Researcher: The site on this target, a CorA family divalent cation transporter from Hyphomicrobiales, sets a strand edge beside a hydrophobic patch bordered by charged residues. A binder has to reconcile backbone hydrogen bonding, nonpolar packing and polar groups that are costly to take out of water.

The target sequence is: MNDASHLTLLAADDQHHAPGLVRAYHAAPGKAPEPLAPRDIEAALALPDGWVWLHVDLVDRRAHSWVSHACALPASAHAILEGHEDSLVLAHENGVVHGISADLHGEIAHQSTTIGRLHFAVSERLLVTGRRHPLAAVEEVHTALAAGLRPATAFELFETLVRLFARPPACGSPRQRSGWMQSRIIS

The starting minibinder, 87 residues long, is: MAVVKKGGKEVVYLKNKDDFLEYITEAAREYGLDAEEVREIVEAAMERNGVSEEVLMIRLLMALATKDPEKRKRKMKRLIEYAKSSS

The predicted pose of the binder on its target:
């Protein structure tokens, strides 16, 4: 062990209680989604309406631990979010749809066009997603939320993300991708 | 159909077309829809280039996971209409 590791442990505070969290959003009913700070996640999850989106980095093994603490998900959904399995699968238990989806359009930062994998669990008010490498479709949803996309539920949010998975590759520029928000064909 | 019940809970695995078709057929009966017509519409949609099989399966699961029965029925009807209108 080194001094940096020791000092990190001694200085542990609220900013370490959500390790592996990449981004989080909360939307109250009828309101624009807003970034959700790690220390506010528990309170947001306890609200009776609205939705929460938690996006985690599966490479950080601590991410699963805090997700299982913070989120009431079925055991099968936690198993998917642990990240050990990468087989494509869809499942449903107790109102939570979960699985591993492929066919994301490329991985960011690795200059790769290989299909990425998204691990997920979704209910009407909670979306938890995990990945090993940044995914273009996830970043497009983050951008769309900032630009005024207002899904009413976590299901609607995930439907937007899944529709981005399904877009034909090689069709477009970034401008063509922006059309997905409002196209009758997409919805 | 990969429907597994453990301890009284139902876990549904939709890894292939037949599982999806069986599940949608049963859901259609529950909501008073013509199950065979629904099956034919969805099966044809899954074979078209304009419709992702995985997307339909995910949307089906999310519709059926919806707690409010009237909202669930409405979502099922929309999904079937989407499947019918796709080409």
């Amino acid at each position: 062990m080194n001094d940096a590791s020791h000092l990190t442990l001694l200085a542990a505070d609220d900013q370490h209680h959500a390790p592996g969290l990449v981004r989080a959003y909360h939307a109250a009913p009828g309101k624009a989604p807003e970034p959700l700070a790690p220390r506010d996640i528990e309170a947001a999850l306890a609200l009776p309406d609205g939705w929460v989106w938690l996006h985690v980095d599966l490479v950080d093994r601590r991410a699963h631990s805090w997700v299982s603490h913070a989120c009431a998900l079925p055991a099968s959904a936690h198993a998917i979010l642990e990240g050990h399995e990468d087989s494509l699968v869809l499942a449903h238990e107790n109102g939570v749809v979960h699985g591993i989806s492929a066919d994301l359009h490329g991985e960011i930062a690795h200059q790769s066009t290989t299909i990425g994998r998204l691990h997920f669990a979704v209910s009407e008010r909670l979306l938890v997603t995990g990945r090993r490498h940044p995914l273009a479709a996830v970043e497009e949803v983050h951008t769309a939320l900032a630009a005024g996309l207002r899904p009413a539920t976590a299901f609607e949010l995930f439907e937007t993300l899944v529709r981005l998975f399904a877009r034909p590759p090689a069709c477009g520029s970034p401008r063509q991708r922006s059309g997905w928000m409002q196209s009758r064909i997409i919805s | 159909m990969a429907v597994v019940k453990k301890g009284g809970k139902e876990v549904v695995y939709l890894k292939n077309k037949d599982d999806f078709l069986e599940y949608i057929t049963e859901a259609a009966r529950e909501y008073g829809l013509d199950a065979e017509e629904v099956r034919e519409i969805v099966e044809a949609a899954m074979e078209r280039n304009g419709v992702s099989e995985e997307v339909l399966m995910i949307r089906l699961l999310m519709a059926l996971a919806t707690k409010d029965p009237e909202k669930r029925k409405r979502k099922m009807k929309r999904l079937i209409e989407y499947a019918k209108s796709s080409s």

How do they meet?

Modeller: All structures and outcomes here come from computational predictions of the interface, not from measurements. On the binder's second strand, Val12 and Leu14 form backbone hydrogen bonds with target His92 and Leu90. Its third helix lays Met57, Ile58, Leu61 and Met62 over a target surface that includes Leu90, Val97, Phe155, Phe158 and Val162.

Researcher: What do E54A and R59H do to the starting design?

Modeller: They are predicted to impair binding. In the third helix, Glu54 hydrogen bonds to target Ser101, whereas Ala54 touches target Met181 instead. His59 replaces arginine's salt bridge to target Glu159 with a hydrogen bond and removes a like charge near target Arg163. The polar losses may outweigh that relief.

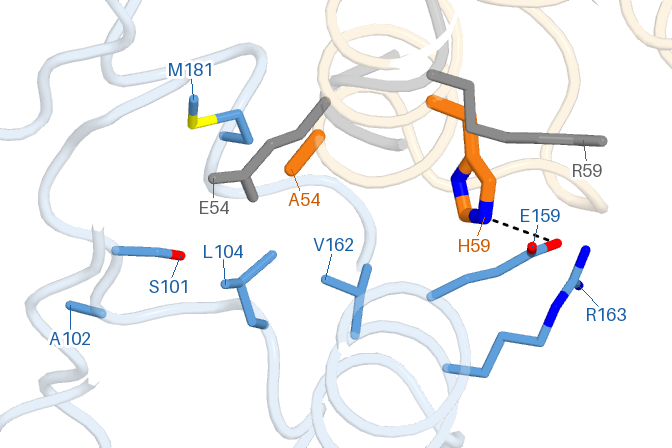
E54A and R59H near target Ser101, Glu159, Arg163 and Met181, with old side chains gray, new ones orange and target residues blue. Here and below, any dashes link polar atoms that lie close in one sampled model; some don't hold up in repeat predictions, and the text doesn't count them.

Researcher: What about A65Y with K71R?

Modeller: The pair underperforms the starting design in silico. Ala65, in the third helix, rests against target Gly95 and Phe155. Tyrosine adds target Val97 and a hydrogen bond to target His92, while Arg71 in the fourth helix gains a salt bridge to target Glu124. The binder shifts, so accommodating the ring may cost more than these contacts return.

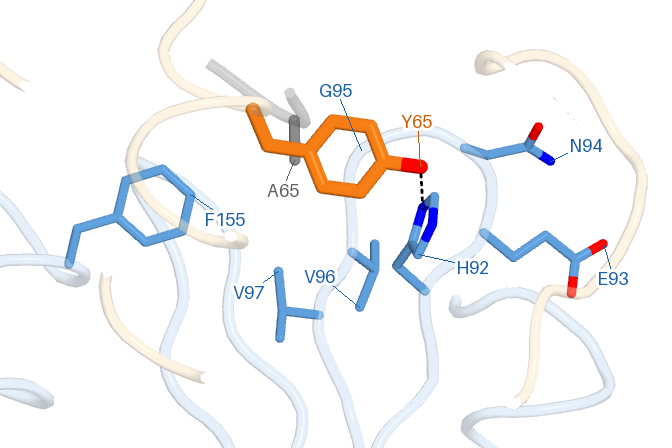
A65Y beside target His92, Gly95, Val97 and Phe155.

Researcher: And V55Q with R59T?

Modeller: Predicted binding is about the same. Gln55 keeps valine's contact with target Val162 and reaches Ala166, while Thr59 only grazes target Glu159. The salt bridge seems dispensable, unless the glutamine compensates. The starting design remains the running best.

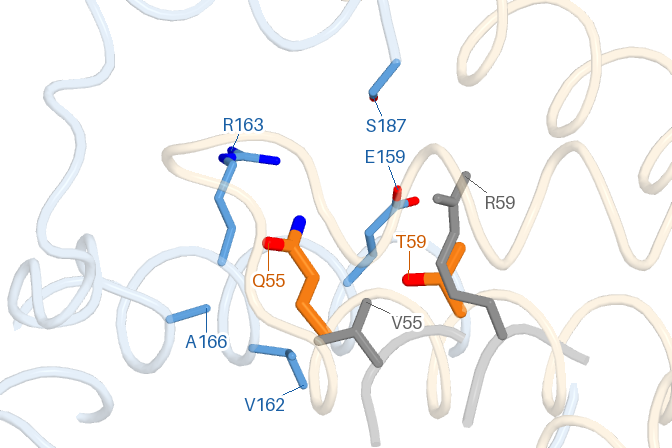
V55Q and R59T near target Glu159, Val162, Arg163 and Ala166.

Researcher: How do V11E and L61Y fare?

Modeller: They are disfavored by the calculation. Binder position 11 moves from target Glu93 to Ile186. Tyr61 retains leucine's contacts with target Leu90 and Val97, but also hydrogen bonds to Ser183 and the Arg184 backbone in the target's C-terminal segment. The binder moves and loses both original strand hydrogen bonds, and its new bonds to that segment appear a poor exchange.

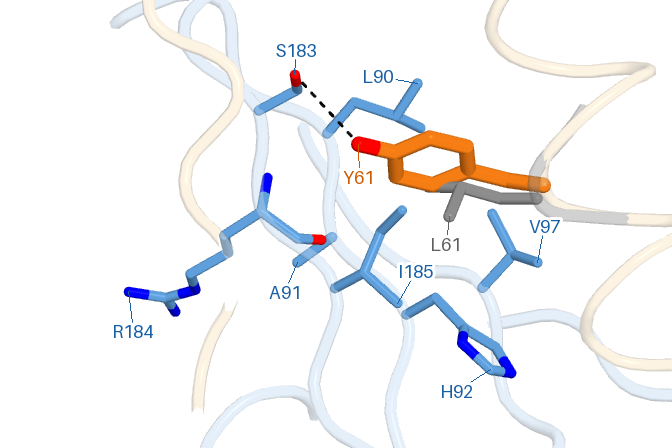
L61Y among target Leu90, His92, Val97, Ser183 and Arg184.

Researcher: What happens with Y13V and K77L?

Modeller: This design is more likely to bind, by the model, and becomes the running best. On the second strand, Tyr13 lies against target Val89 and Ala91, which valine only brushes. Position 77, in the fourth helix, has no lasting target contact either way. Binder Leu61 gains target Ala91 and His92, while binder Met62 loses target Phe158. Valine's preference for strands and leucine's for helices may steady the binder, but neither substitution can be credited alone.

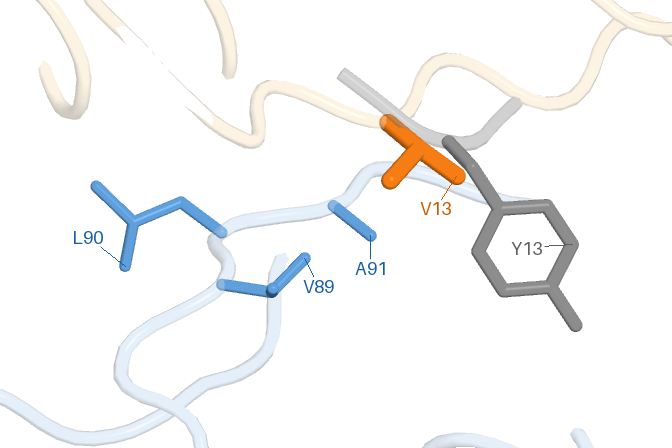
Y13V next to target Val89, Leu90 and Ala91.

Researcher: With those carried forward, what do L14M and L61D do?

Modeller: They are predicted to impair binding severely. Met14 loses the backbone bond to target Leu90 and drifts toward the target's C-terminal segment, and binder Val12 loses its bond too. Asp61 gives up target Ala91 and His92 but stays against Leu90 and Val97, nonpolar neighbors that probably make its charge costly.

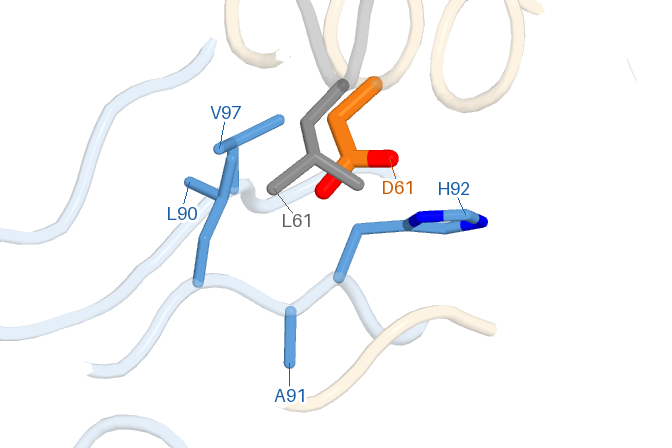
L61D beside target Leu90, Ala91, His92 and Val97.

Researcher: And the trial pairing E10Q with L61V?

Modeller: It underperforms badly in silico. Binder position 10 only skims the target before and after. Val61 stays hydrophobic but no longer reaches target Ala91, and as the binder shifts, its Met57 leaves target Leu90 and its Glu54 stops packing against target Ser101. Valine, shorter and less suited to helices, may seat this helix poorly.

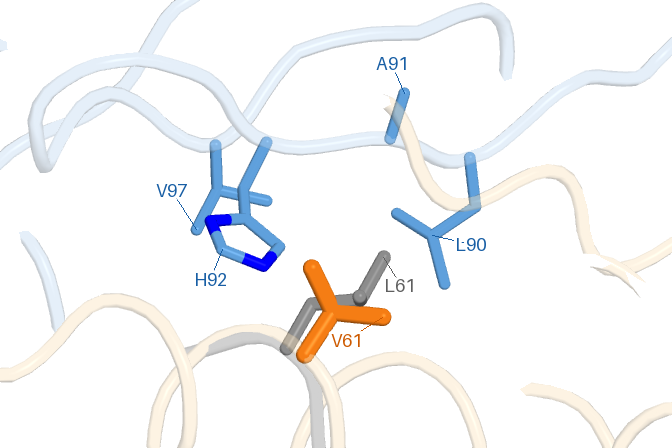
L61V facing target Leu90, Ala91, His92 and Val97.

Researcher: What about K9E with L14W?

Modeller: The calculation strongly disfavors them. Binder position 9 trades one faint contact for another, target Asn94 for Glu93. Trp14 lies against target Trp180, the binder moves, and both strand hydrogen bonds disappear. The bulky ring plausibly pulls the strand away from its partner.

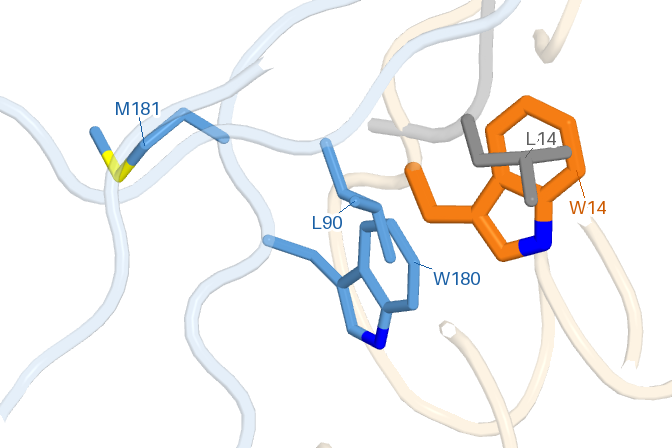
L14W with target Leu90, Trp180 and Met181.

Researcher: How do the charge reversals E10K and K17E fare?

Modeller: The design is less likely to bind, by the model. Lys10, like the glutamate, hardly touches target His92 and Glu93. Position 17 in the first helix, previously free, meets target Met181. The binder shifts and its Leu61 loses target His92, though these contacts offer no clear cause.

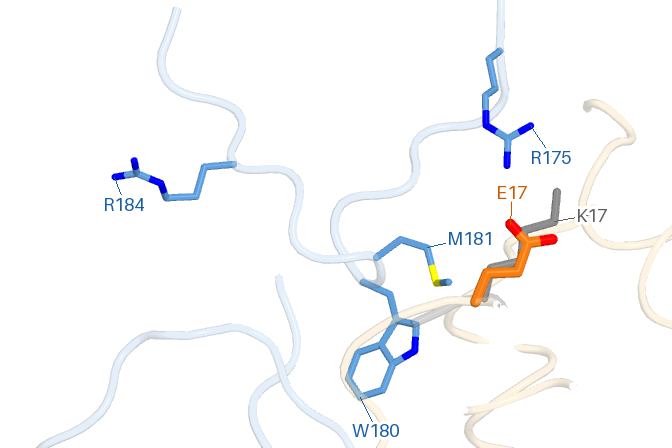
K17E near target Arg175, Trp180, Met181 and Arg184.

Researcher: And R59K with L64N?

Modeller: These underperform in silico. In the running best, Arg59 sits near target Arg163 with no steady salt bridge, and Lys59 merely brushes target Glu159. Asn64, also in the third helix, turns a glancing contact with target His92 into a hydrogen bond, while binder Leu61 loses that histidine. The new bond may not repay the cost of shedding water.

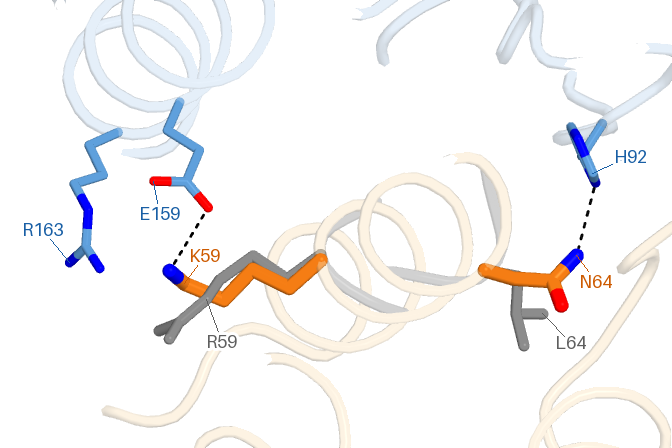
R59K and L64N with target His92, Glu159 and Arg163.

Researcher: What do L14I and L64M do?

Modeller: The calculation has no real preference, so the running best stands. Ile14 preserves the backbone bond to target Leu90 and adds contact with target Trp180, while Met64 loses the light touch on target His92. Binder Leu61 loses target Ala91 and His92, perhaps offset by gains such as a backbone hydrogen bond between binder Lys15 and target Arg184.

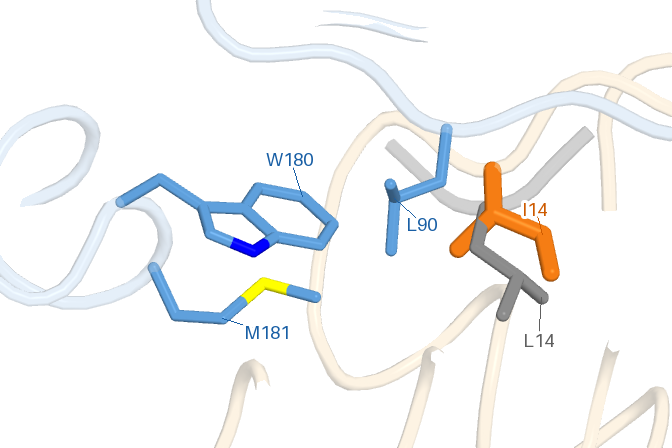
L14I beside target Leu90, Trp180 and Met181.

Researcher: What about K17G with A65F?

Modeller: By the model, this design is far less likely to bind. It cannot be placed reliably on the target, so its contacts are unknown. Phenylalanine might crowd the space where Ala65 meets target His92, Gly95 and Phe155, and glycine might loosen the first helix, where Lys17 has no regular target partner.

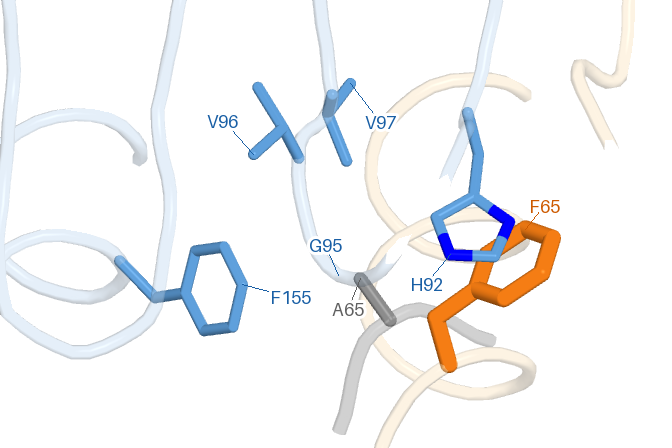
A65F laid onto the earlier design's pose, near target His92, Gly95, Val97 and Phe155.

Researcher: And L14V with R59Q?

Modeller: They are predicted to impair binding. Val14 keeps the backbone bond to target Leu90, and Gln59 exchanges a like-charge neighbor for a hydrogen bond to target Glu159. However, binder Leu61, Met62 and Ala65 lose target His92, Glu159 and Phe155, respectively, which suggests a less snug third helix.

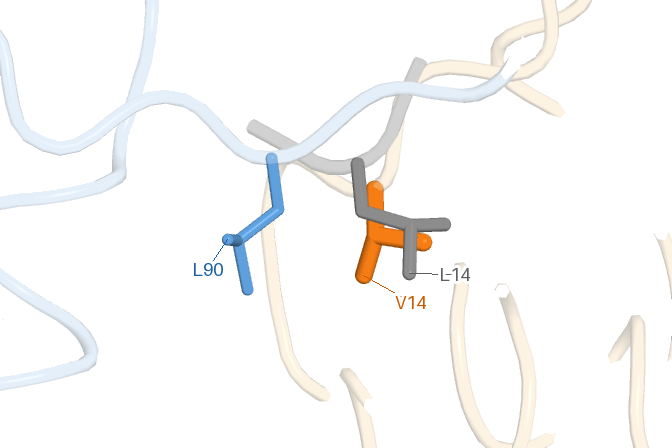
L14V next to target Leu90.

Researcher: How do E53L and A65R fare?

Modeller: They outperform the running best in silico and are carried forward. Position 53 in the third helix makes no consistent target contact in either form. Arg65 keeps target Phe155 but gives up alanine's contacts with target His92 and Gly95. The binder shifts, bringing its Met62 onto target Val97 and its Leu64 onto target His92. A flexible arginine may fit this border better than a rigid ring, though Leu53 could also be responsible.

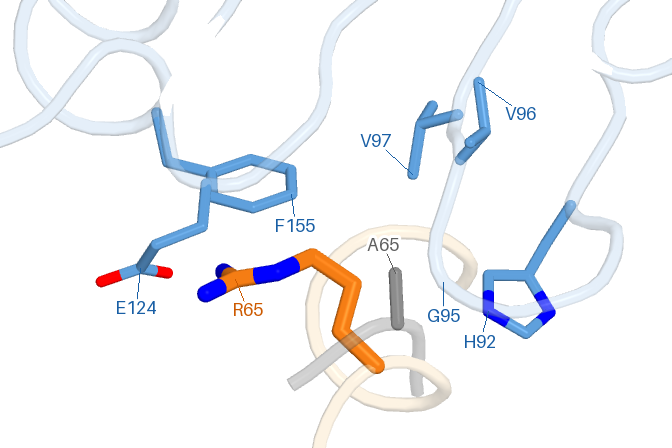
A65R among target His92, Gly95, Val97, Glu124 and Phe155.

Researcher: On that background, what do R59K and S86G do?

Modeller: Predicted binding is essentially unchanged, and they are not kept. The binder shifts, but neither position 59 nor position 86 in the fourth helix holds a target contact before or after, which may explain the tolerance.

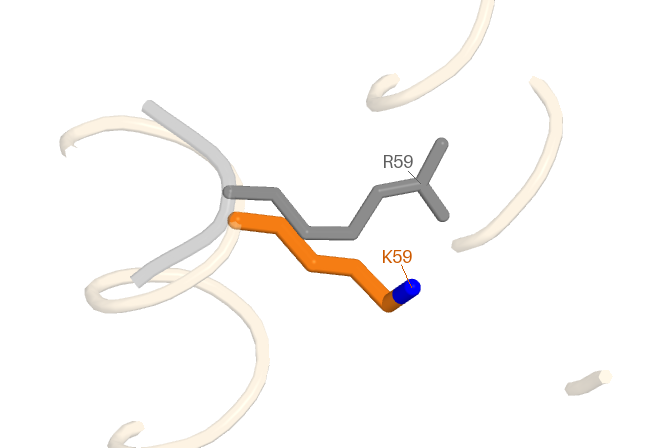
R59K, with no target residue close enough to be drawn.

Researcher: What about V12I with N49L?

Modeller: They are heavily disfavored by the calculation. Ile12 retains the backbone bond to target His92, and position 49 in the second helix stays out of steady contact. The binder repositions, but the contacts do not explain so large a decline.

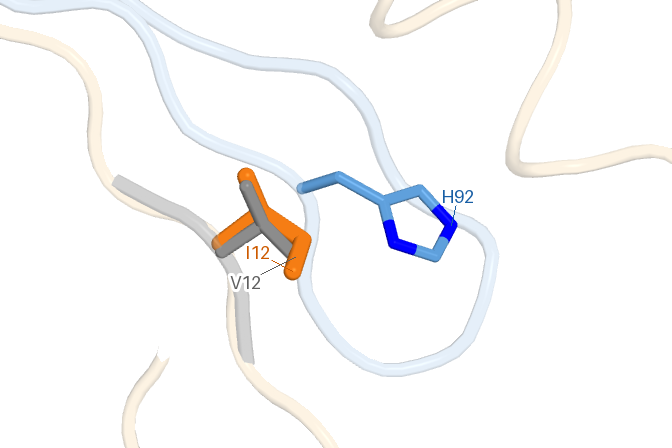
V12I beside target His92.

Researcher: And K6R with V12Y?

Modeller: The pair is predicted to impair binding greatly. Lys6, on the first strand, forms a salt bridge with target Glu93 that arginine fails to keep. Tyr12 holds the backbone bond and also presses against target His92. As the binder shifts, its Leu64 loses that histidine, its Lys15 loses target Val89, and its Arg59 approaches target Arg163. Both the lost bridge and crowding around the histidine may contribute.

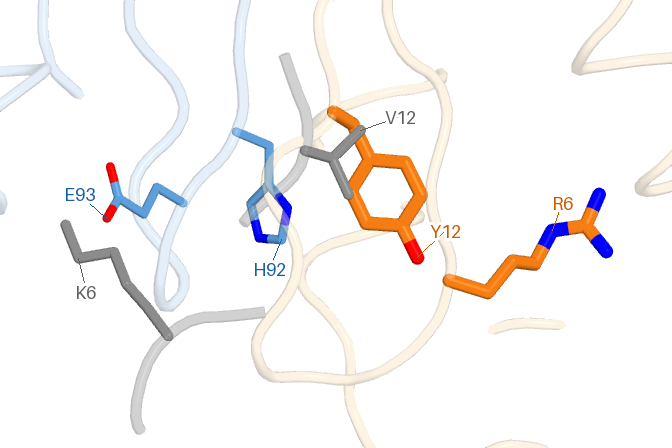
V12Y and K6R near target His92 and Glu93.

Researcher: Which design is best overall?

Modeller: The one carrying Y13V, E53L, A65R and K77L, which the calculation favors far above the start, with a confidently predicted interface. Its sequence is: MAVVKKGGKEVVVLKNKDDFLEYITEAAREYGLDAEEVREIVEAAMERNGVSLEVLMIRLLMALRTKDPEKRKRKMLRLIEYAKSSS

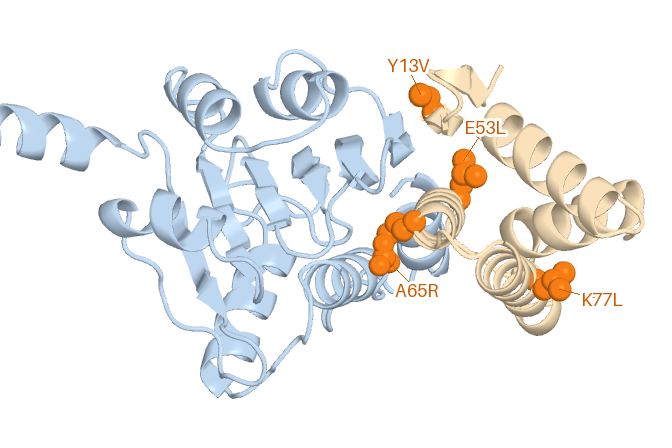
The whole final complex, with the target pale blue, the binder pale orange and side chains that differ from the start as orange spheres.

Researcher: What does this target want from a binder?

Modeller: The predictions favor a paired strand beside a closely packed helix. Binder Val12 and Leu14 bond through their backbones to target His92 and Leu90, with valine between them, while binder Lys6 and Val11 meet target Glu93. At binder position 14, isoleucine appears tolerable, whereas methionine, tryptophan and valine occur in disfavored designs.

On the helix, the calculation favors hydrophobic Met57, Ile58, Leu61 and Met62 over the patch around target Leu90, Val97 and Phe158. Designs with a shorter, charged or aromatic replacement for Leu61 all fall behind. At one end, binder Glu54 hydrogen bonds to target Ser101 and the Ala102 backbone. At the other, binder Leu64 and Arg65 lie against target His92 and Phe155. A salt bridge from binder position 59 seems unnecessary.

The predictions also argue against aromatic rings at binder positions 12 and 65, and against extra contacts gained at the expense of strand pairing. Because the substitutions come in pairs, each single-position preference remains an inference.